# Changes to a minibinder against an Actinomyces DUF6318 protein

The target is a DUF6318 domain-containing protein from Actinomyces.

Target sequence: MDEQTPEGAIATAEYLLSLIPYISATGDLSLWQEHTEDSGCVFCQSVTDNTNSLHAQGGWEEIWNTNVTQSGYADPEQGYHYSRVDLVFDHDAVYRYDGSGSDPQVYEAQTQKMMTFALIYRDGQWLLGEAEVYEEDQ

Starting binder: MKLKRHPLEPLPPYLDDDGEIKYAEVEFEYYWRNNNGDDDDEIDDELLEKLLEQNYRLYLKELRRLLRR

All structures and binding effects described here are computed, and however plausible, they remain unmeasured predictions.

1. The first variant is F28->Y/Y59->L, in the binder's second strand and its helix. The starting design, our reference, has no reliable placement on the target, so neither old residue has known partners. Predicted binding worsens. The variant, with one hydroxyl added and one ring removed, is also unplaced, leaving no contacts to explain the drop.

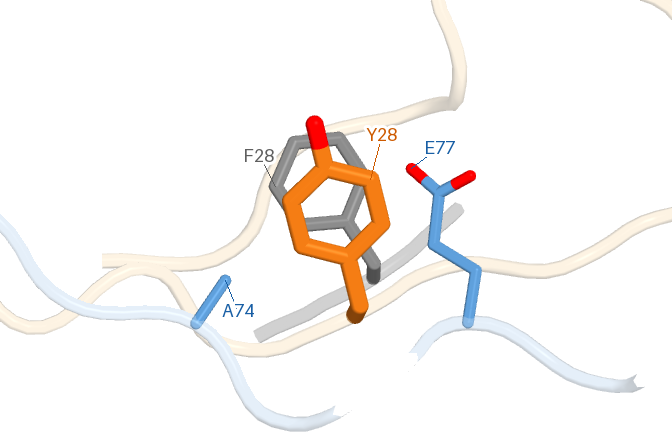
F28->Y near target A74 and E77, with the old side chain gray, the new one orange and target residues blue. Only one of the repeated predictions is pictured each time, with dashes for its possible hydrogen bonds; the discussion ignores those that don't recur across predictions.

2. F28->W/E53->S/N55->P alters the same strand position and two helix residues, all without defined contacts. This binder should bind less avidly than the reference. Its position remains uncertain. Proline lacks the backbone NH that a helix needs and may distort it, but the three changes cannot be separated.

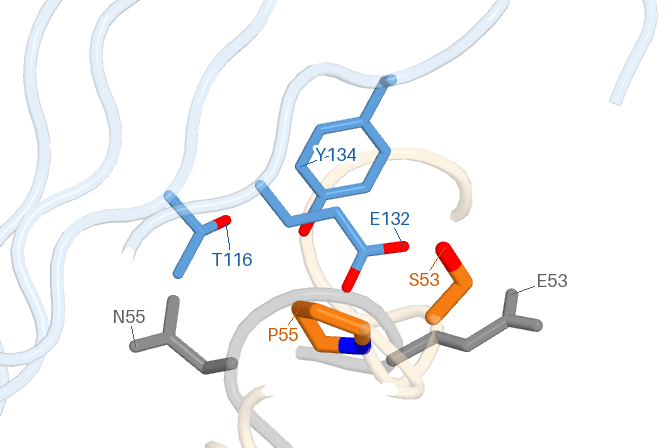
N55->P and E53->S, old binder overlaid on the new pose, with target T116, E132 and Y134.

3. L51->F/R57->Y/L58->R/L63->W replaces four helix residues whose partners are unknown. The binder likely ranks below the reference. No dependable interface emerges; three added aromatic rings could crowd the fold, though that is conjecture.

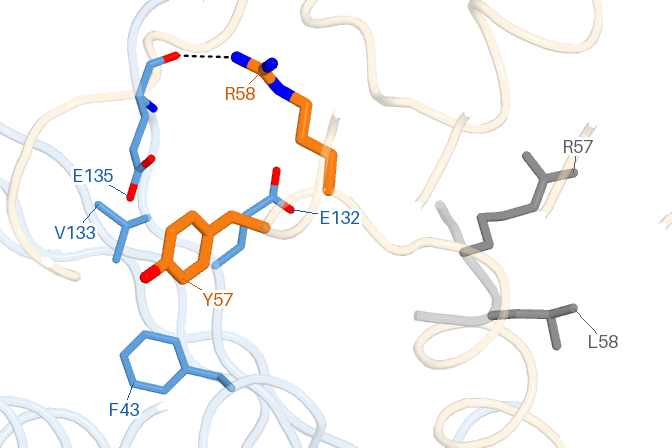
R57->Y and L58->R, old binder overlaid on the new pose, with target F43, E132, V133 and E135.

4. E29->S/R57->P/Y59->I/K61->R changes one residue in the second strand and three in the helix, again with no contacts to go on. Our model estimates that binding diminishes. The variant finds no clear site, and a mid-helix proline is once more a possible culprit.

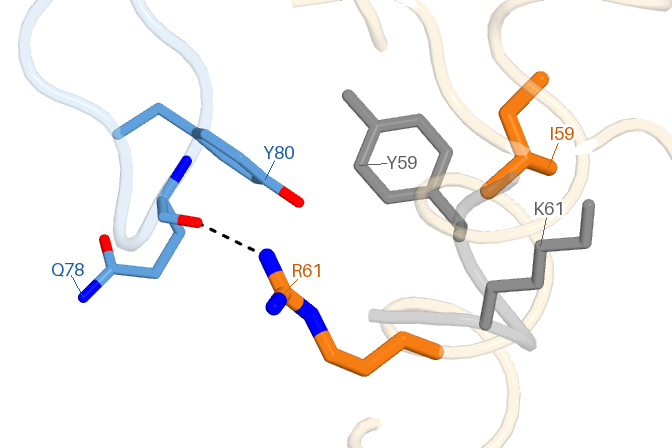
Y59->I and K61->R, old binder overlaid on the new pose, with target Q78 and Y80.

5. L47->P/L63->D swaps two helix leucines, neither with an established partner. Predicted affinity goes down. Docking stays uncertain, but both replacements favor helices less than leucine does and offer less hydrophobic surface, which may matter.

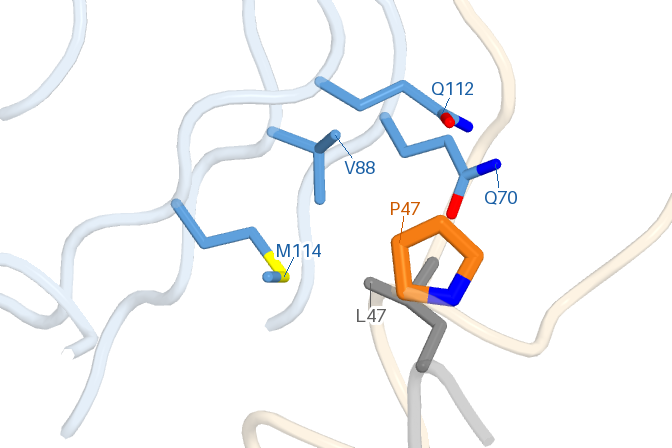
L47->P with target Q70, V88, Q112 and M114.

6. K50->M replaces a helix lysine of unknown contacts with an uncharged chain of similar length. Predicted binding holds. The binder now has a discernible position, with its M50 against target M114 and Y134. Methionine suits those hydrophobic neighbors, but the contact apparently brings no net advantage, and the change is not kept.

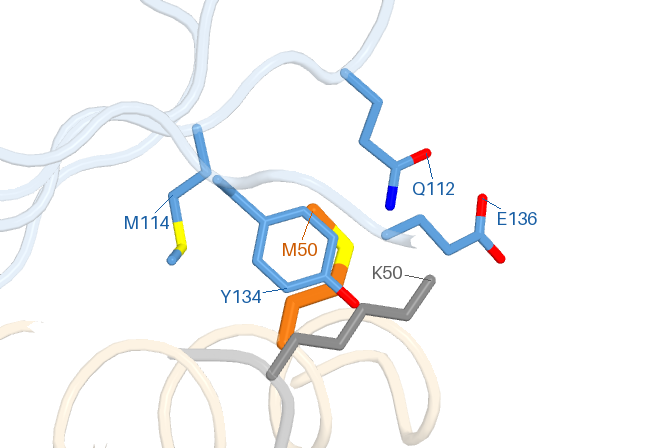
K50->M with target Q112, M114, Y134 and E136.

7. R5->Y/E29->D/L58->V makes one change in each strand and one in the helix, where the reference offers no trustworthy contacts. This binder should bind less avidly than the reference. It cannot be placed reliably either. Aspartate is a poor strand former and valine a modest helix former, so the fold may suffer.

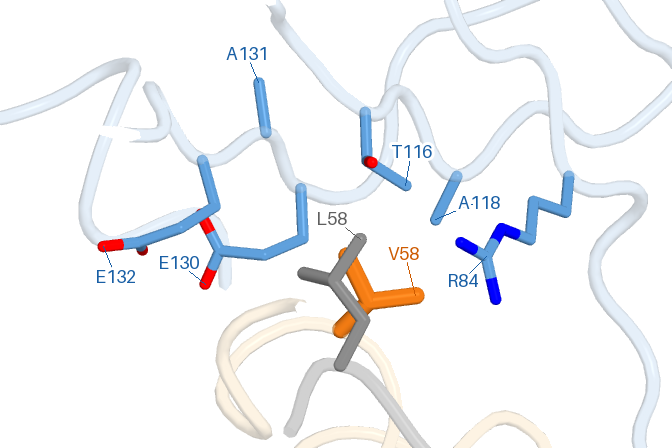
L58->V with target R84, T116, A118, E130, A131 and E132.

8. R5->Q/L58->T/L66->D puts neutral polar or acidic residues at one strand and two helix positions, none with known partners. The binder likely ranks alongside the reference. Its Q5 grazes target E77, while T58 and D66 make no lasting contact, consistent with little gain. The starting design remains the reference.

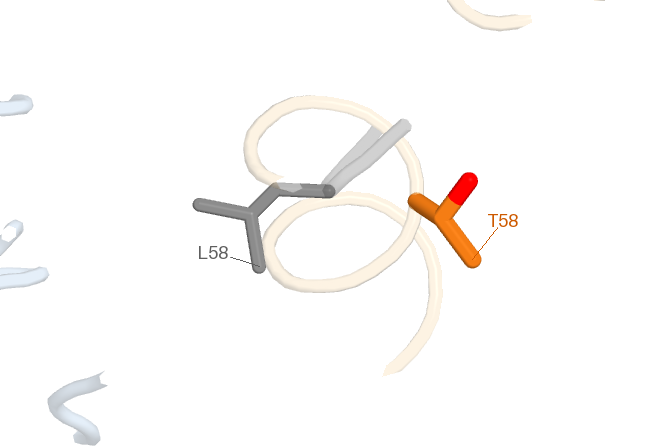
L58->T, old binder overlaid on the new pose, with no target residue near enough to draw.

9. R33->K/R57->W replaces two arginines, in the second strand and the helix, whose contacts are undetermined. Our model estimates weaker binding. With the variant's placement also unresolved, there is no structural explanation.

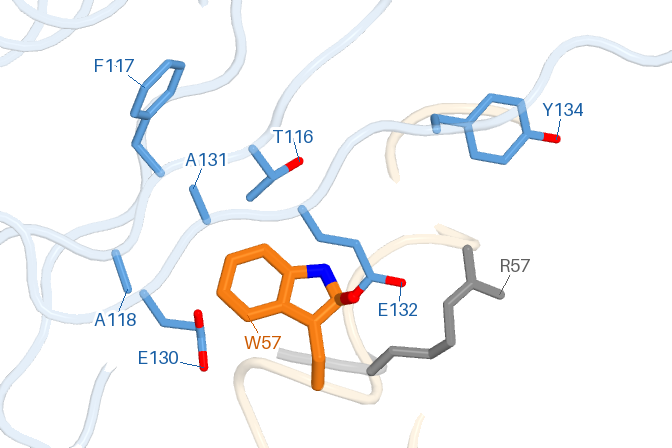
R57->W with target T116, F117, A118, E130, A131, E132 and Y134.

10. P12->V/Y14->R changes two residues in the first strand, neither with an assignable partner. Predicted affinity goes up, and this variant becomes the reference. Binder V12 rests on target E77 and Y80, while binder R14 forms a salt bridge with target E77 and a hydrogen bond to the backbone of target Q78. Valine favors strands and arginine complements an acidic loop, so either or both could help anchor the binder.

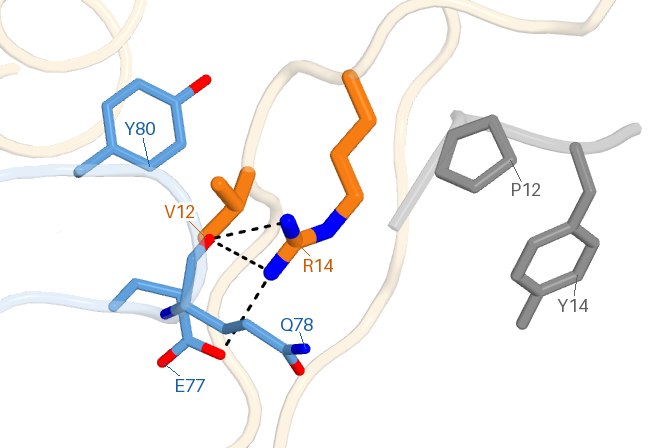
Y14->R and P12->V, old binder overlaid on the new pose, with target E77, Q78 and Y80.

11. L51->V/E62->P/R65->M/L66->I alters the helix. In the reference, binder L51 lies against target D86 and M114, and binder L66 only brushes the target's G79 to H81. Binder E62 touches target Y80 and Y82, hydrogen-bonds to the H81 backbone and pairs with R84. Binder R65 forms a salt bridge with target E37 and hydrogen bonds to Y82 and the G40 and G129 backbones. Predicted binding worsens. P62 loses steady contact, M65 retains only packing on target Y82, V51 has just a backbone hydrogen bond to target R84, and I66 meets target Y80. Dismantling the polar network probably contributes, as may the proline.

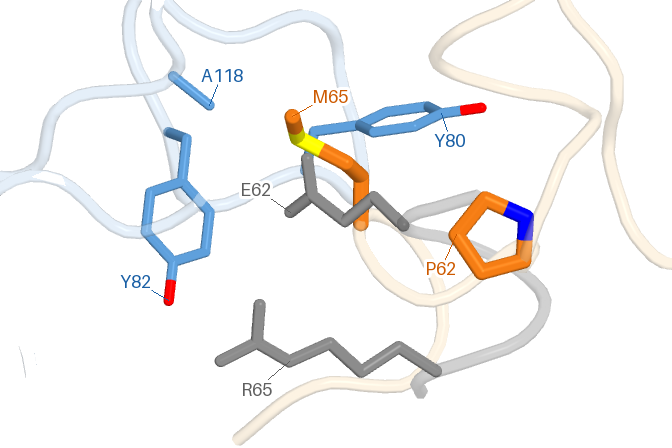
R65->M and E62->P with target Y80, Y82 and A118.

12. Y59->L now comes alone, replacing a helix tyrosine that lies against target E77, Y80 and R84. This binder should bind about as avidly as the reference. Leucine keeps the first two contacts, and binder N55 gains a hydrogen bond to target R84, while binder R65 trades target E37 for E130. The ring seems dispensable here, but the reference stays unchanged.

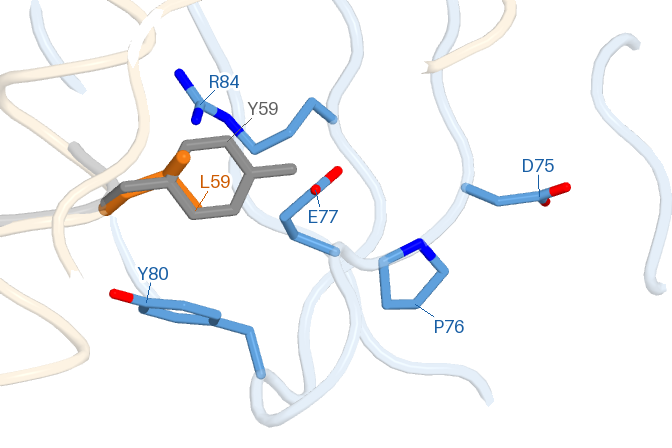
Y59->L with target D75, P76, E77, Y80 and R84.

13. P10->I replaces a first-strand proline that has no persistent contact with the target. The binder likely ranks above the reference, and takes its place. The new isoleucine leans on target E77, and binder L58 gains contact with target A131, although binder N35 and E53 each lose an interaction. Isoleucine adds hydrophobic surface and restores a backbone NH, so a better-formed strand may matter as much as the direct contact.

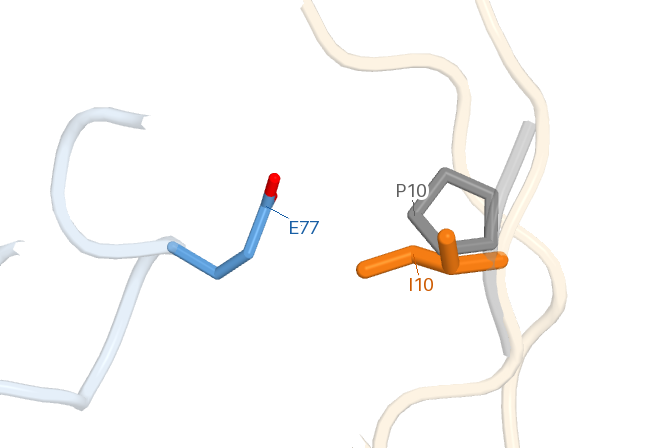
P10->I with target E77.

14. M1->Y/P13->W changes the terminal methionine, which has no regular partner, and a first-strand proline whose backbone hydrogen-bonds to target Y80. Our model estimates that binding diminishes. W13 keeps that bond and Y1 adds nothing, but binder V12 loses target E77, R14 loses the target Q78 backbone, and R65 loses target E37. The bulky ring may displace its neighbors, so removing a proline is no general remedy.

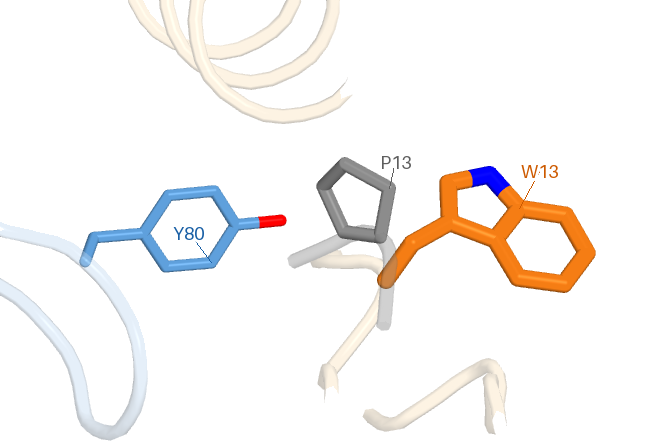
P13->W with target Y80.

15. N35->Q/L51->I/N55->H spans a loop and the helix. Binder N35 hydrogen-bonds to the target backbone at V68 and T69, L51 sits on target D86 and M114, and N55 scarcely reaches target R84 and T116. Predicted affinity goes up, and all three changes are carried forward. Q35 keeps only the target T69 interactions, and I51 keeps leucine's partners. H55 now presses against target R84 and D86 and hydrogen-bonds to D86. A polar ring suits that charged pair and is the likeliest contributor, though it is not tested alone.

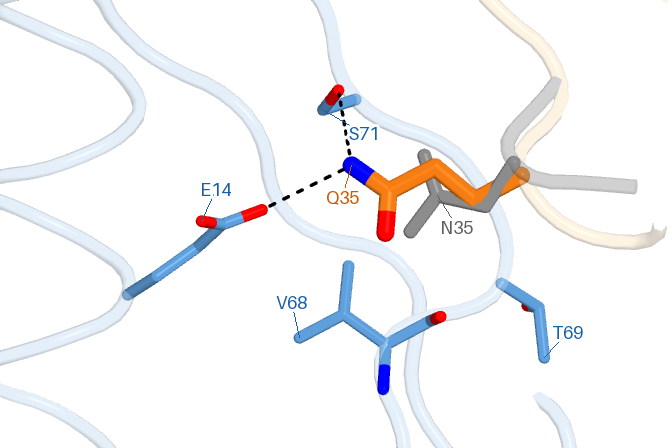
N35->Q with target E14, V68, T69 and S71.

16. F28->Q replaces a second-strand phenylalanine that rests on target A74. Predicted binding holds, and the reference is retained. Glutamine hydrogen-bonds to target E77 and the backbone of target D75, while binder H55 loses its packing on target D86. New polar bonds may roughly offset the lost hydrophobic contact.

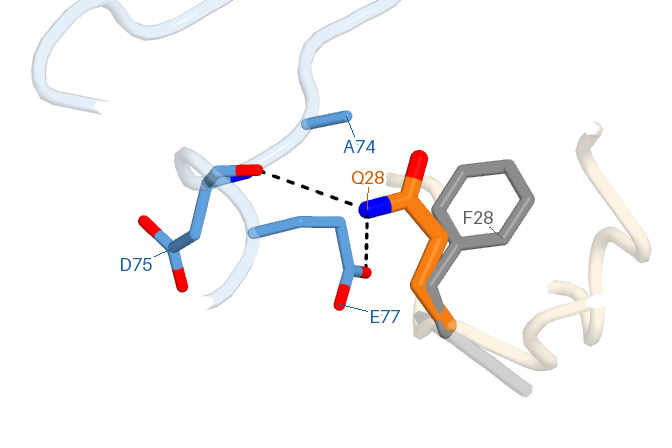
F28->Q with target A74, D75 and E77.

17. N34->K/Q35->N/N36->D/Y59->L changes the end of the second strand, the following loop and the helix. Binder N34 skims target T69 and Q70, Q35 engages target T69, and N36 has no stable partner. Binder Y59 contacts target E77, Y80 and R84 and hydrogen-bonds to the E77 backbone. This binder should bind more avidly than the reference, and replaces it. K34 lies along target Q70, N35 recovers the hydrogen bond to the target V68 backbone, D36 just reaches target T69, and L59 keeps target E77 and Y80. Binder W32 and H55 gain hydrogen bonds to target Q70 and R84, respectively. Since Y59->L alone was neutral earlier, a better fit along the target's strand is the more plausible cause.

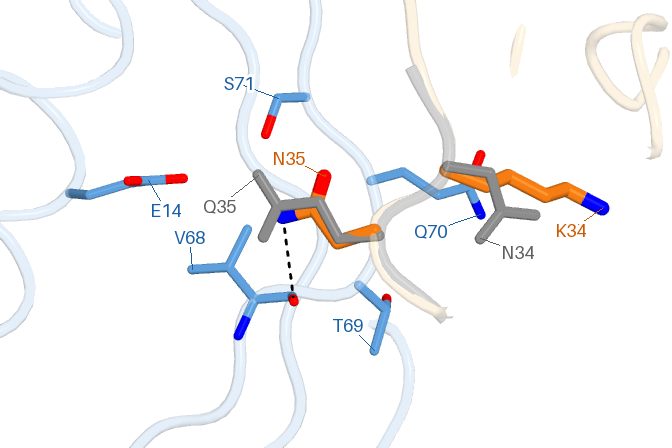
Q35->N and N34->K with target E14, V68, T69, Q70 and S71.

18. K50->F replaces the helix lysine, which now lies across target M114 and Y134 and forms a salt bridge with E136. The binder likely ranks below the reference. Phenylalanine keeps the packing but loses the salt bridge, and binder Q54 loses its hydrogen bond to target T116. Lysine seems to supply both a nonpolar stem and a useful charge. Methionine's neutral result in variant 6 is compatible with this, since that reference had no established salt bridge to lose.

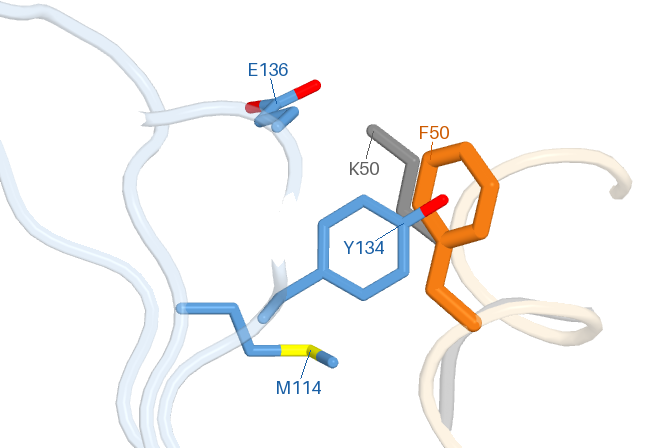
K50->F with target M114, Y134 and E136.

The best design is variant 17, which is predicted to bind far better than the start and has a confidently modelled interface. It carries P10->I/P12->V/Y14->R/N34->K/N36->D/L51->I/N55->H/Y59->L.

Final binder: MKLKRHPLEILVPRLDDDGEIKYAEVEFEYYWRKNDGDDDDEIDDELLEKILEQHYRLLLKELRRLLRR

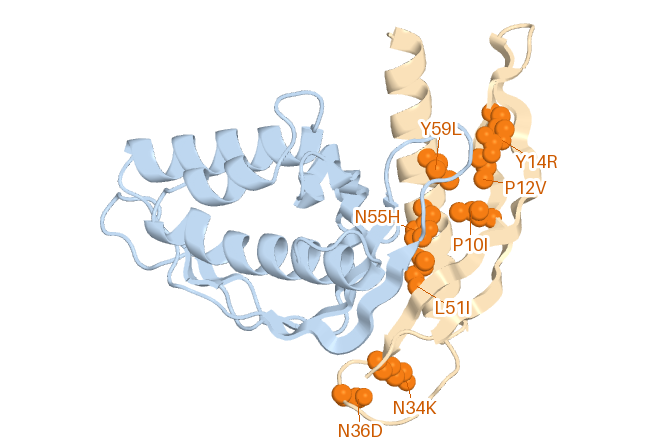
The final complex, target pale blue and binder pale orange, with side chains that differ from the start as orange spheres.

The predictions favor a binder that pairs with the target's strand and lays a helix across the neighboring sheet. Binder Y31, R33 and N35 make backbone hydrogen bonds to target Y73, S71 and T69. Around them, binder Y30 and W32 combine aromatic packing with hydrogen bonds to target D86 and Q70, and asparagine at 35 also reaches the target V68 backbone. Facing the target's E77 to Y80 loop, the favored binder has branched hydrophobic residues at 10 and 12, proline at 13 and arginine at 14, although the contact made by position 10 does not persist.

Along the binder's helix, aliphatic residues at 47, 51, 58, 59 and 63 cover target V88, M114, T116 and Y80. The adjoining charged and polar sites call for matching partners: binder K50 for target E136, Q54 for T116, H55 for R84 and D86, K61 for E132, E62 for the H81 backbone, and R65 for E37 and Y82. Binder positions 28 and 59 appear more forgiving, tolerating glutamine and either tyrosine or leucine, respectively.

The predictions argue against trading the charges at binder 50, 62 and 65 for nonpolar side chains, putting tryptophan at 13, or introducing proline into the helix. Of these warnings, only the one at position 50 rests on an isolated change.